# Reading a nanobody interface on a DUF3861 protein, variant by variant

An arginine on one of the target's helices is the landmark of this site: its charged tip, long aliphatic stem and backbone all offer something to a binder. The target is a DUF3861 domain-containing protein from Acidobacteriaceae, possibly one domain of it, and the binder is a 124-residue nanobody. The structures here are models, so every effect on binding is a prediction, not a measurement.

Target sequence: MYQYRITLEGLGALEGSTAVFETENHDDLFVVLGRMAGRLGLSEEETKSFGVGLKLFGEPILKHKDNALLQTMKPAFLEFMKTMKEQIIAQEKAAQEAEAAK

Starting nanobody: QVQLQESGGGLVQAGGSLRLSCAASGRTYSVAFIGWFRQAPGKEREFVATVSWRIDLTVYADFVKGRFTLSRDNAKNMVYLQMNSLKPEDTAVYYCGADTVRKLFGPRDDFDYWGQGTQVTVSS

In silico complex, binder last:
């Protein structure tokens, strides 16, 4: 279980606003971000936002089996994760095959 | 099919500096990270630093404490580890490694390809 400290710092109109909290995740989020990068049609900043958000969102859903609200999302979340992983792997496999064919 | 060749190791006095280089070749399009690990005699290989090949994301081990800086040059397929303020405890064989996308999740040290290593020796 990896531990993280998350800092949310307001910019522009929200300058001076800060929230800090700690969280745990079973995955190395830095590894997740690097493996997603360039493979989901997202910008660099969108990749960081999406990857961190995805893992933070998912952890409570997977952990709290008795929370009725979170469990309504679990089937869709698991299917989304599966589809996303398959697409990333399929794109990487196609790129390897295209390079080999040259 | 990624090949990695380290260079820049050697003998240096405590407090000195070295710059390690890692040349990547082959199918680098599938590389997610290139990073450095080290192994001292009788110890397990330990993480030093990695850099994402595609985005501005660099990760350092805690013991680095700003002494080492990792950078990349994608045009030359090179990764550099600038090591400053070296200590005798930094003495080890330094390995360059490449992590390719085989799975989205997994541990930081699950790299696919490794170089042969370069010796760094820091004398007191």
């Amino acid at each position: 279980m990896y531990q993280y400290r998350i800092t949310l710092e307001g910019l522009g109109a929200l300058e001076g606003s800060t929230a800090v909290f700690e969280t745990e995740n079973h995955d190395d989020l830095f590894v997740v971000l690097g493996r997603m990068a360039g493979r989901l049609g997202l910008s660099e900043e969108e990749t960081k936002s999406f990857g961190v958000g995805l893992k933070l969102f998912g952890e409570p859903i997977l952990k709290h089996k008795d929370n009725a609200l979170l469990q309504t999302m679990k089937p869709a979340f698991l299917e989304f994760m599966k589809t996303m992983k398959e697409q990333i792997i399929a794109q990487e496999k196609a790129a390897q095959e295209a390079e080999a064919a040259k | 099919q990624v090949q990695l060749q380290e260079s820049g190791g050697g003998l240096v006095q405590a407090g000195g500096s070295l710059r390690l280089s890692c040349a990547a070749s082959g199918r680098t399009y599938s590389v997610a990270f290139i990073g450095w690990f080290r192994q001292a005699p009788g110890k397990e290989r330990e993480f030093v630093a990695t850099v994402s090949w595609r985005i501005d994301l660099t990760v350092y081990a805690d013991f680095v404490k700003g002494r080492f800086t990792l950078s990349r040059d994608n045009a030359k397929n090179m990764v550099y580890l600038q090591m400053n303020s070296l200590k005798p405890e930094d003495t080890a064989v330094y390995y360059c490694g490449a992590d390719t996308v085989r799975k989205l999740f997994g541990p930081r040290d699950d790299f696919d390809y490794w170089g042969q290593g370069t010796q760094v020796t820091v004398s007191s």

Numbering runs sequentially along each chain, not by an antibody scheme. The arginine is target R35. Each variant is made from, and compared with, the best design so far, called the parent sequence.

## 1. L104Q

Binder L104, in CDR3, rests against target R35, M36, K85 and I88. With glutamine there, the variant ranks far worse and is dropped.

The model no longer places the nanobody reliably. Methionine, isoleucine and the stems of the two basic residues make a greasy surface, which probably suits leucine much better than a polar amide.

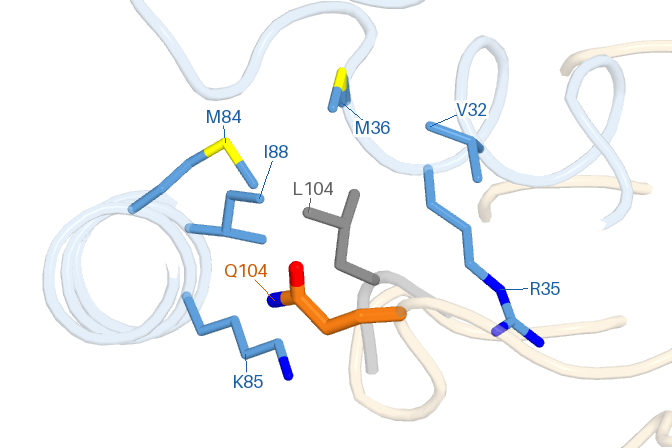
L104Q beside target R35, M36, K85 and I88, with the old side chain in gray, the new one in orange and target residues in blue. Each close-up shows one of several predicted models, with close polar atoms joined by dashes; the text follows the consensus of the predictions, so the two can differ.

## 2. Y29W + R108Y

Y29 in CDR1 lies along target A95, Q96 and E99, while R108 in CDR3 forms a salt bridge with target D28. The pair is predicted to be harmful, so the parent sequence stays.

No dependable binding geometry emerges. Tyrosine cannot supply the charge that pairs with D28, and tryptophan may fit the helix poorly, but either could be responsible.

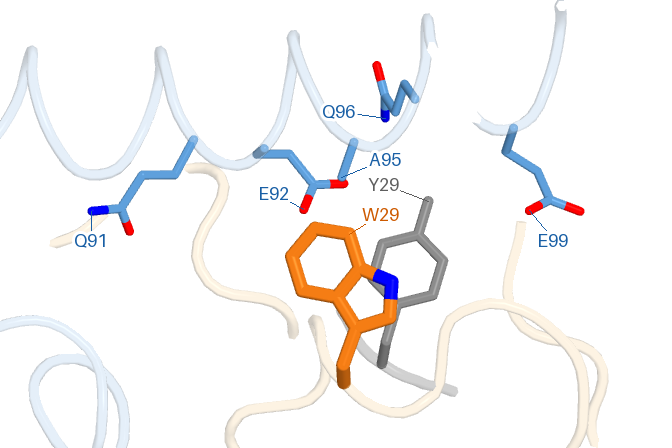
Y29W near target E92, A95, Q96 and E99.

## 3. F33I + F111Y

F33 in CDR1 covers target V31 and G34; F111 in CDR3 has no lasting contact with the target. These replacements are predicted to be harmless, but bring no gain and are not kept.

I33 touches the same residues, and Y111 stays off the interface. Nearby, binder S30 gains a hydrogen bond to target E92, and binder V101 shifts from R39 to R35. Position 33 apparently does not need an aromatic ring.

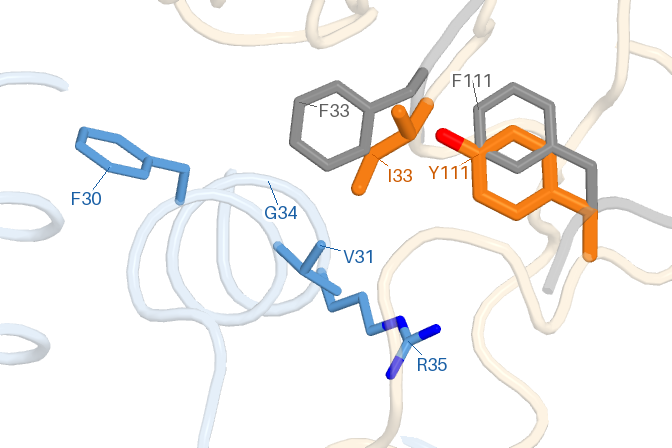
F33I + F111Y, with target F30, V31, G34 and R35.

## 4. Y29L + L104Q

Binder Y29 touches target A95, Q96 and E99, and binder L104 sits among R35, M36, K85 and I88. This variant is predicted to bind far more weakly and is discarded.

Its position on the target is uncertain. L104Q does comparable damage alone, so we learn little about leucine at 29.

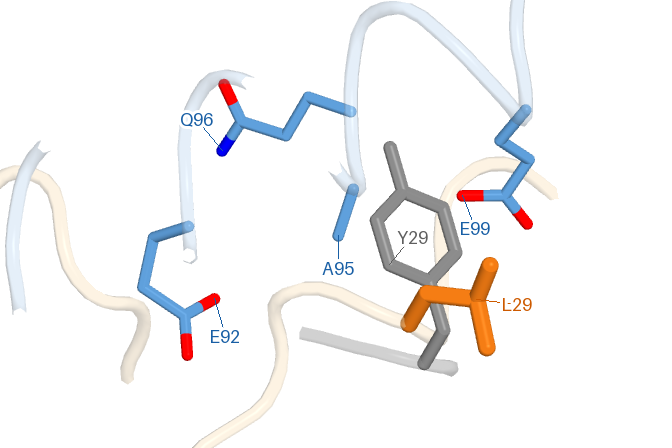
Y29L near target E92, A95, Q96 and E99.

## 5. V101Q

V101 in CDR3 leans on target R39. Replacing it is predicted to be harmful, and valine stays.

The model cannot settle on a bound arrangement. Glutamine could in principle hydrogen-bond to arginine, but a compact nonpolar group may fit against the stem better than a longer, flexible polar one.

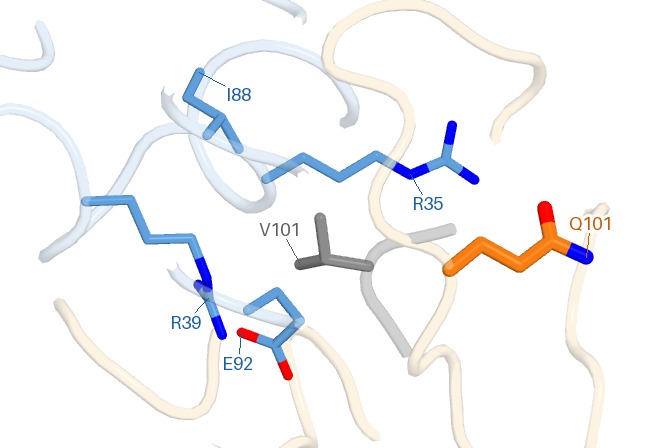
V101Q laid onto the parent's pose, with target R35, R39, I88 and E92.

## 6. D99N + R108I

Both CDR3 residues make salt bridges, D99 with target R35 and R108 with target D28. The variant ranks far worse and goes no further.

There is no trustworthy pose to inspect. Asparagine keeps roughly the shape of aspartate without its charge, and isoleucine is nonpolar. Losing the charge pairs is the likely cause, though their shares cannot be separated.

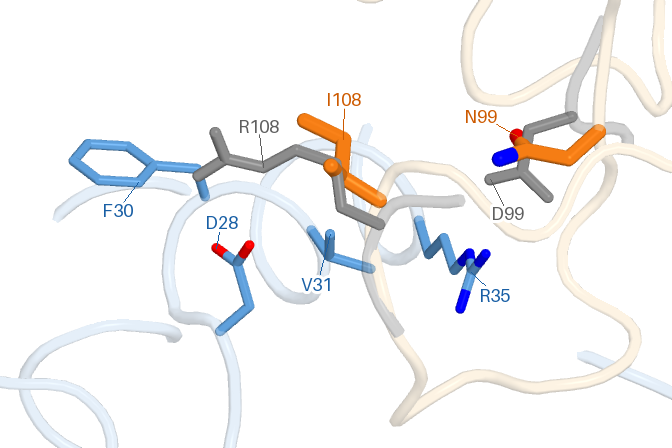
D99N + R108I, with target D28, F30, V31 and R35.

## 7. R27M + A32W

In CDR1, R27 hydrogen-bonds to the backbone of target Q96, and A32 sits against target R35. Much weaker binding is predicted, and neither replacement is kept.

The docking becomes unreliable. Tryptophan may crowd R35 where only a methyl group sat before, but methionine also gives up the side-chain hydrogen bond, so crowding is just one candidate.

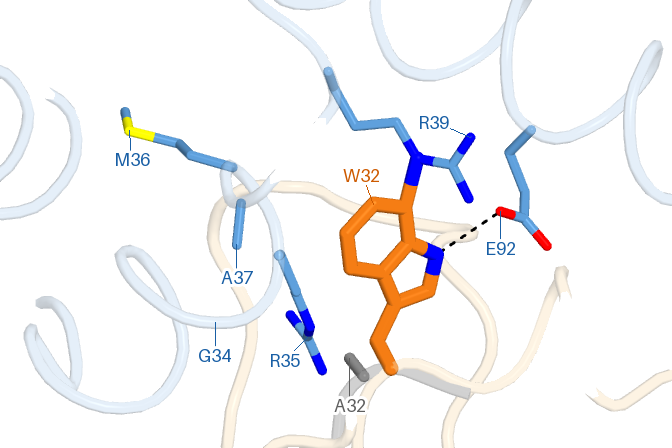
A32W near target G34, R35, A37 and R39.

## 8. F105R

The ring of F105 in CDR3 nestles among target D27, V32, K55, M81 and K85, and its backbone hydrogen-bonds to R35. Arginine here is predicted to be very harmful, so the parent sequence stands.

No convincing complex is found. Although D27 might seem to invite a positive charge, arginine would probably be partly buried beside valine, methionine and the like charges of K55 and K85.

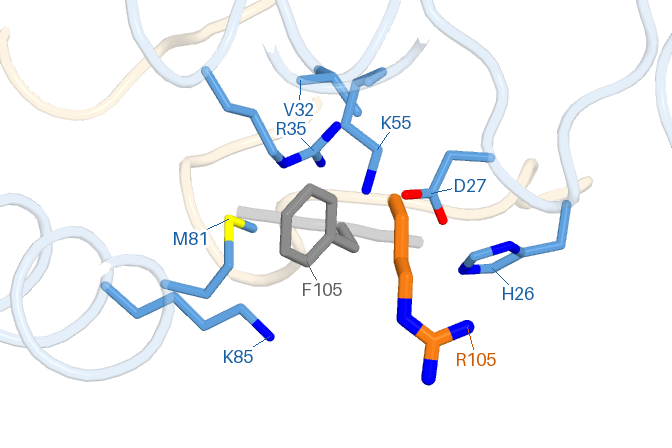
F105R among target D27, V32, K55, M81 and K85.

## 9. F33N + L57I

Binder F33 lies over target V31 and G34, and L57 in CDR2 touches target F30. This variant is predicted to bind more tightly and becomes the parent sequence.

N33 stays against V31 and hydrogen-bonds to its backbone, while I57 reaches target L33 as well as F30. Binder S30 bonds to E92 and binder I55 reaches T47, although D56 loses its backbone bond to target E44. The new polar contact and the broader hydrophobic one are both plausible contributors.

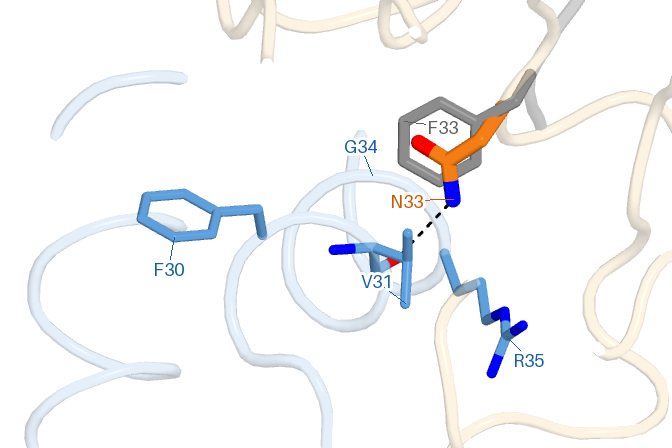
F33N beside target F30, V31, G34 and R35.

## 10. I55M + R108Y

I55 in CDR2 touches target A37, E44, T47 and K48. Binder R108 has its salt bridge to D28 and now a backbone hydrogen bond to target Y2. The combination ranks worse and is set aside.

M55 keeps the same neighbors. Y108 spreads over target D27, D28, V31, V32 and R35, but the salt bridge is gone, as are backbone bonds from binder L104 to R35 and G106 to D28. Wider contact may not repay those polar losses, though M55 could contribute too.

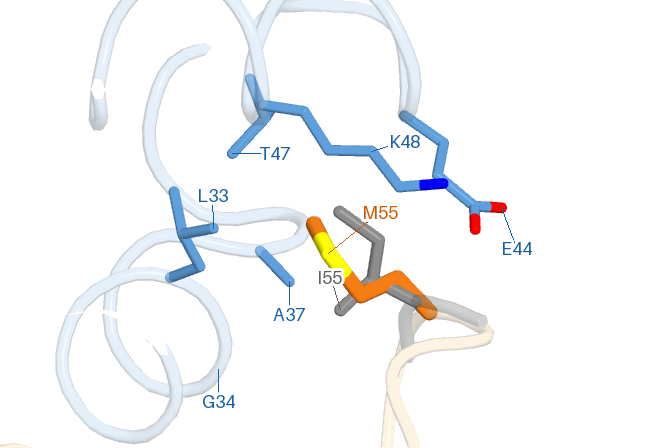
I55M near target A37, E44, T47 and K48.

## 11. F105Y + R108P

Binder F105 is surrounded by target D27, V32, M36, K55, M81, M84 and K85, and binder R108 engages D28 and Y2. These replacements are predicted to be severely harmful and are not carried forward.

The model loses any clear placement. Tyrosine may push a hydroxyl into a largely nonpolar pocket, while proline removes both a charge and a backbone NH and restricts the loop. Either might be enough.

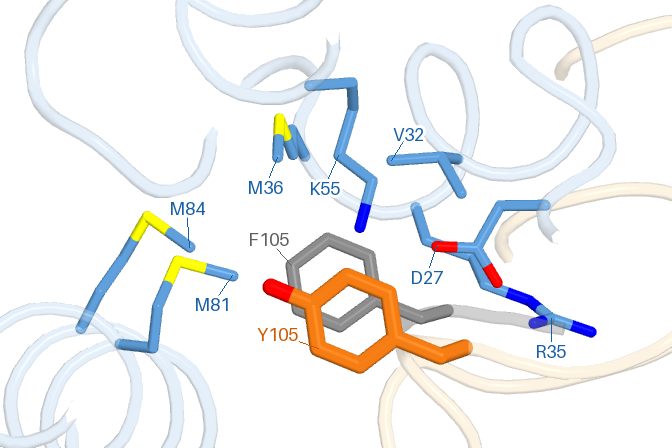
F105Y among target V32, M36, K55, M81 and M84.

## 12. N33I + W53S

Binder N33 touches target V31 and bonds to its backbone; W53 in CDR2 makes no consistent target contact. The ranking is essentially unchanged, and the parent sequence is retained.

I33 trades the hydrogen bond for contact with V31 and G34, and S53 remains clear of the target. The N33 bond therefore looks dispensable, a caution against crediting it with the gain in variant 9.

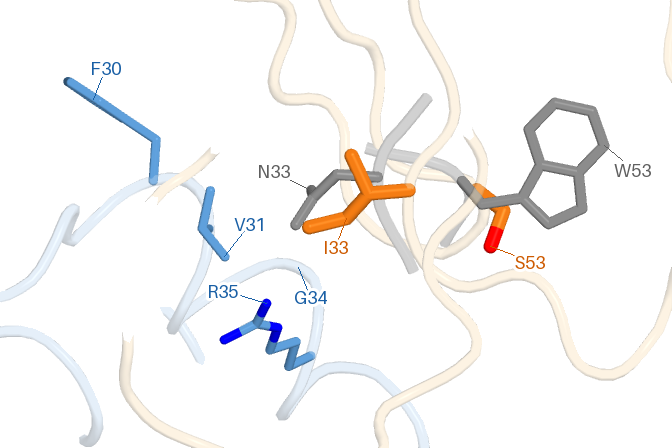
N33I + W53S, with target F30, V31, G34 and R35.

## 13. S30R

S30 in CDR1 hydrogen-bonds to target E92. Arginine is predicted to be harmless, with no advantage, so serine stays.

R30 forms a salt bridge with E92. Perhaps the cost of desolvating and ordering a long charged side chain cancels the benefit over the existing hydrogen bond.

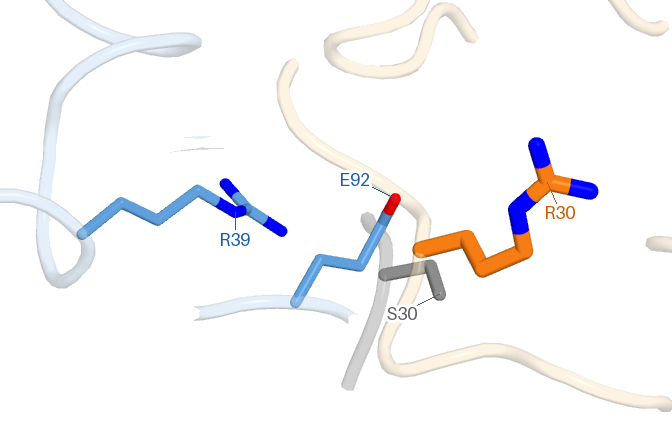
S30R near target R39 and E92.

## 14. P107G

P107 in CDR3 rests against target Y2. Glycine is predicted to be helpful, and this variant takes over as the parent sequence.

The backbones of G107 and F105 both gain hydrogen bonds to target R35, while R108 loses its bond to Y2 and F105 its contact with M84. Removing the proline ring probably lets the loop settle around R35.

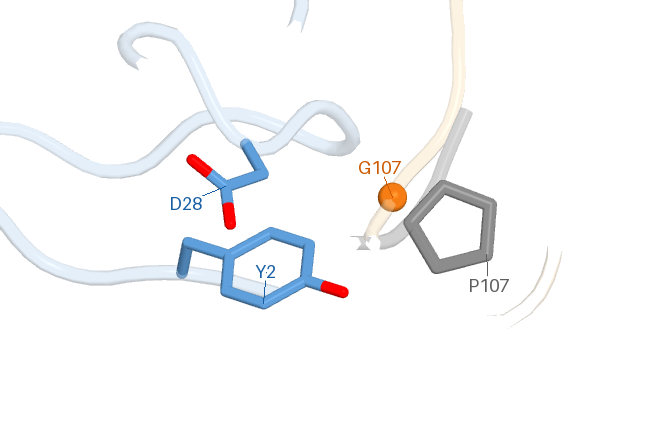
P107G beside target Y2 and D28.

## 15. V31I + T100N

Binder V31 in CDR1 only grazes target R39, and T100 in CDR3 only grazes R35. Tighter binding is predicted, and both replacements enter the parent sequence.

The new side chains remain just as peripheral. Binder R102 gains contact with target I89, R54 with R39 and S30 with E92, while K103, L104 and G107 lose backbone bonds to R35. These contacts do not clearly explain the gain, which may come indirectly from loop shape.

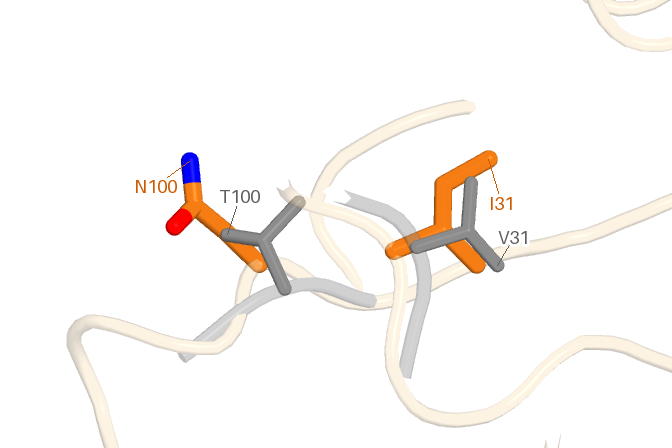
V31I + T100N, with no target residue close enough to be drawn.

## 16. D99H + G107L

Binder D99 lies against target R35 and forms a salt bridge with it. Binder G107 now only brushes target Y2, D28, V31 and R35. The variant ranks far worse and is dropped.

H99 touches target V31 and R35 without the salt bridge, L107 meets Y2, and binder L104 loses contact with R35. The missing negative charge is a suspect, as in variant 6, but leucine may also undo the loop freedom that glycine provides.

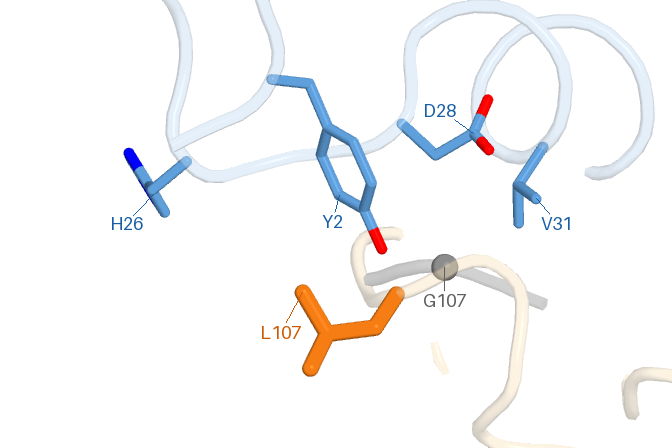
G107L near target Y2, H26, D28 and V31.

## What this target wants from a binder

The best design is variant 15, carrying V31I + F33N + L57I + T100N + P107G. It ranks far better than the start, and its predicted interface is moderately confident.

Final nanobody: QVQLQESGGGLVQAGGSLRLSCAASGRTYSIANIGWFRQAPGKEREFVATVSWRIDITVYADFVKGRFTLSRDNAKNMVYLQMNSLKPEDTAVYYCGADNVRKLFGGRDDFDYWGQGTQVTVSS

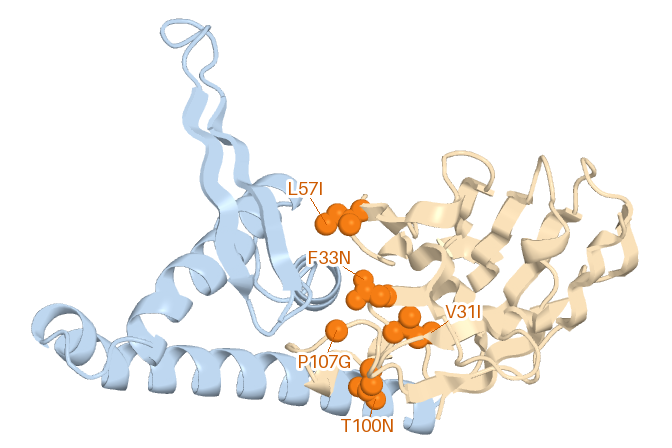
The final complex, with the target in pale blue, the binder in pale orange and side chains that differ from the start as orange spheres.

The predictions favor a CDR3 that surrounds target R35 and presents nonpolar side chains to the neighboring helical surface. Binder L104 meets R35, K85 and I88; F105 sits among D27, V32, K55 and M81; and V101 touches R35, R39, I88 and E92. Glutamine at 101 or 104 and arginine at 105 are each predicted to weaken binding on their own.

They also favor a negative charge at binder 99 for target R35 and a positive one at 108 for D28. Every variant lacking either ranks worse, although each carries a second replacement. At 107, glycine is preferred to proline.

Around that core, the favored design keeps hydrophobic I57 and V59 on target F30, I55 near A37 and T47, and S30 and R102 as polar partners for E92. Binder position 33 accepts varied side chains, and 30 takes serine or arginine. The models argue mainly against making the nonpolar CDR3 contacts polar or giving up its charge pairs to R35 and D28, and more tentatively against bulk at binder 32 or 107.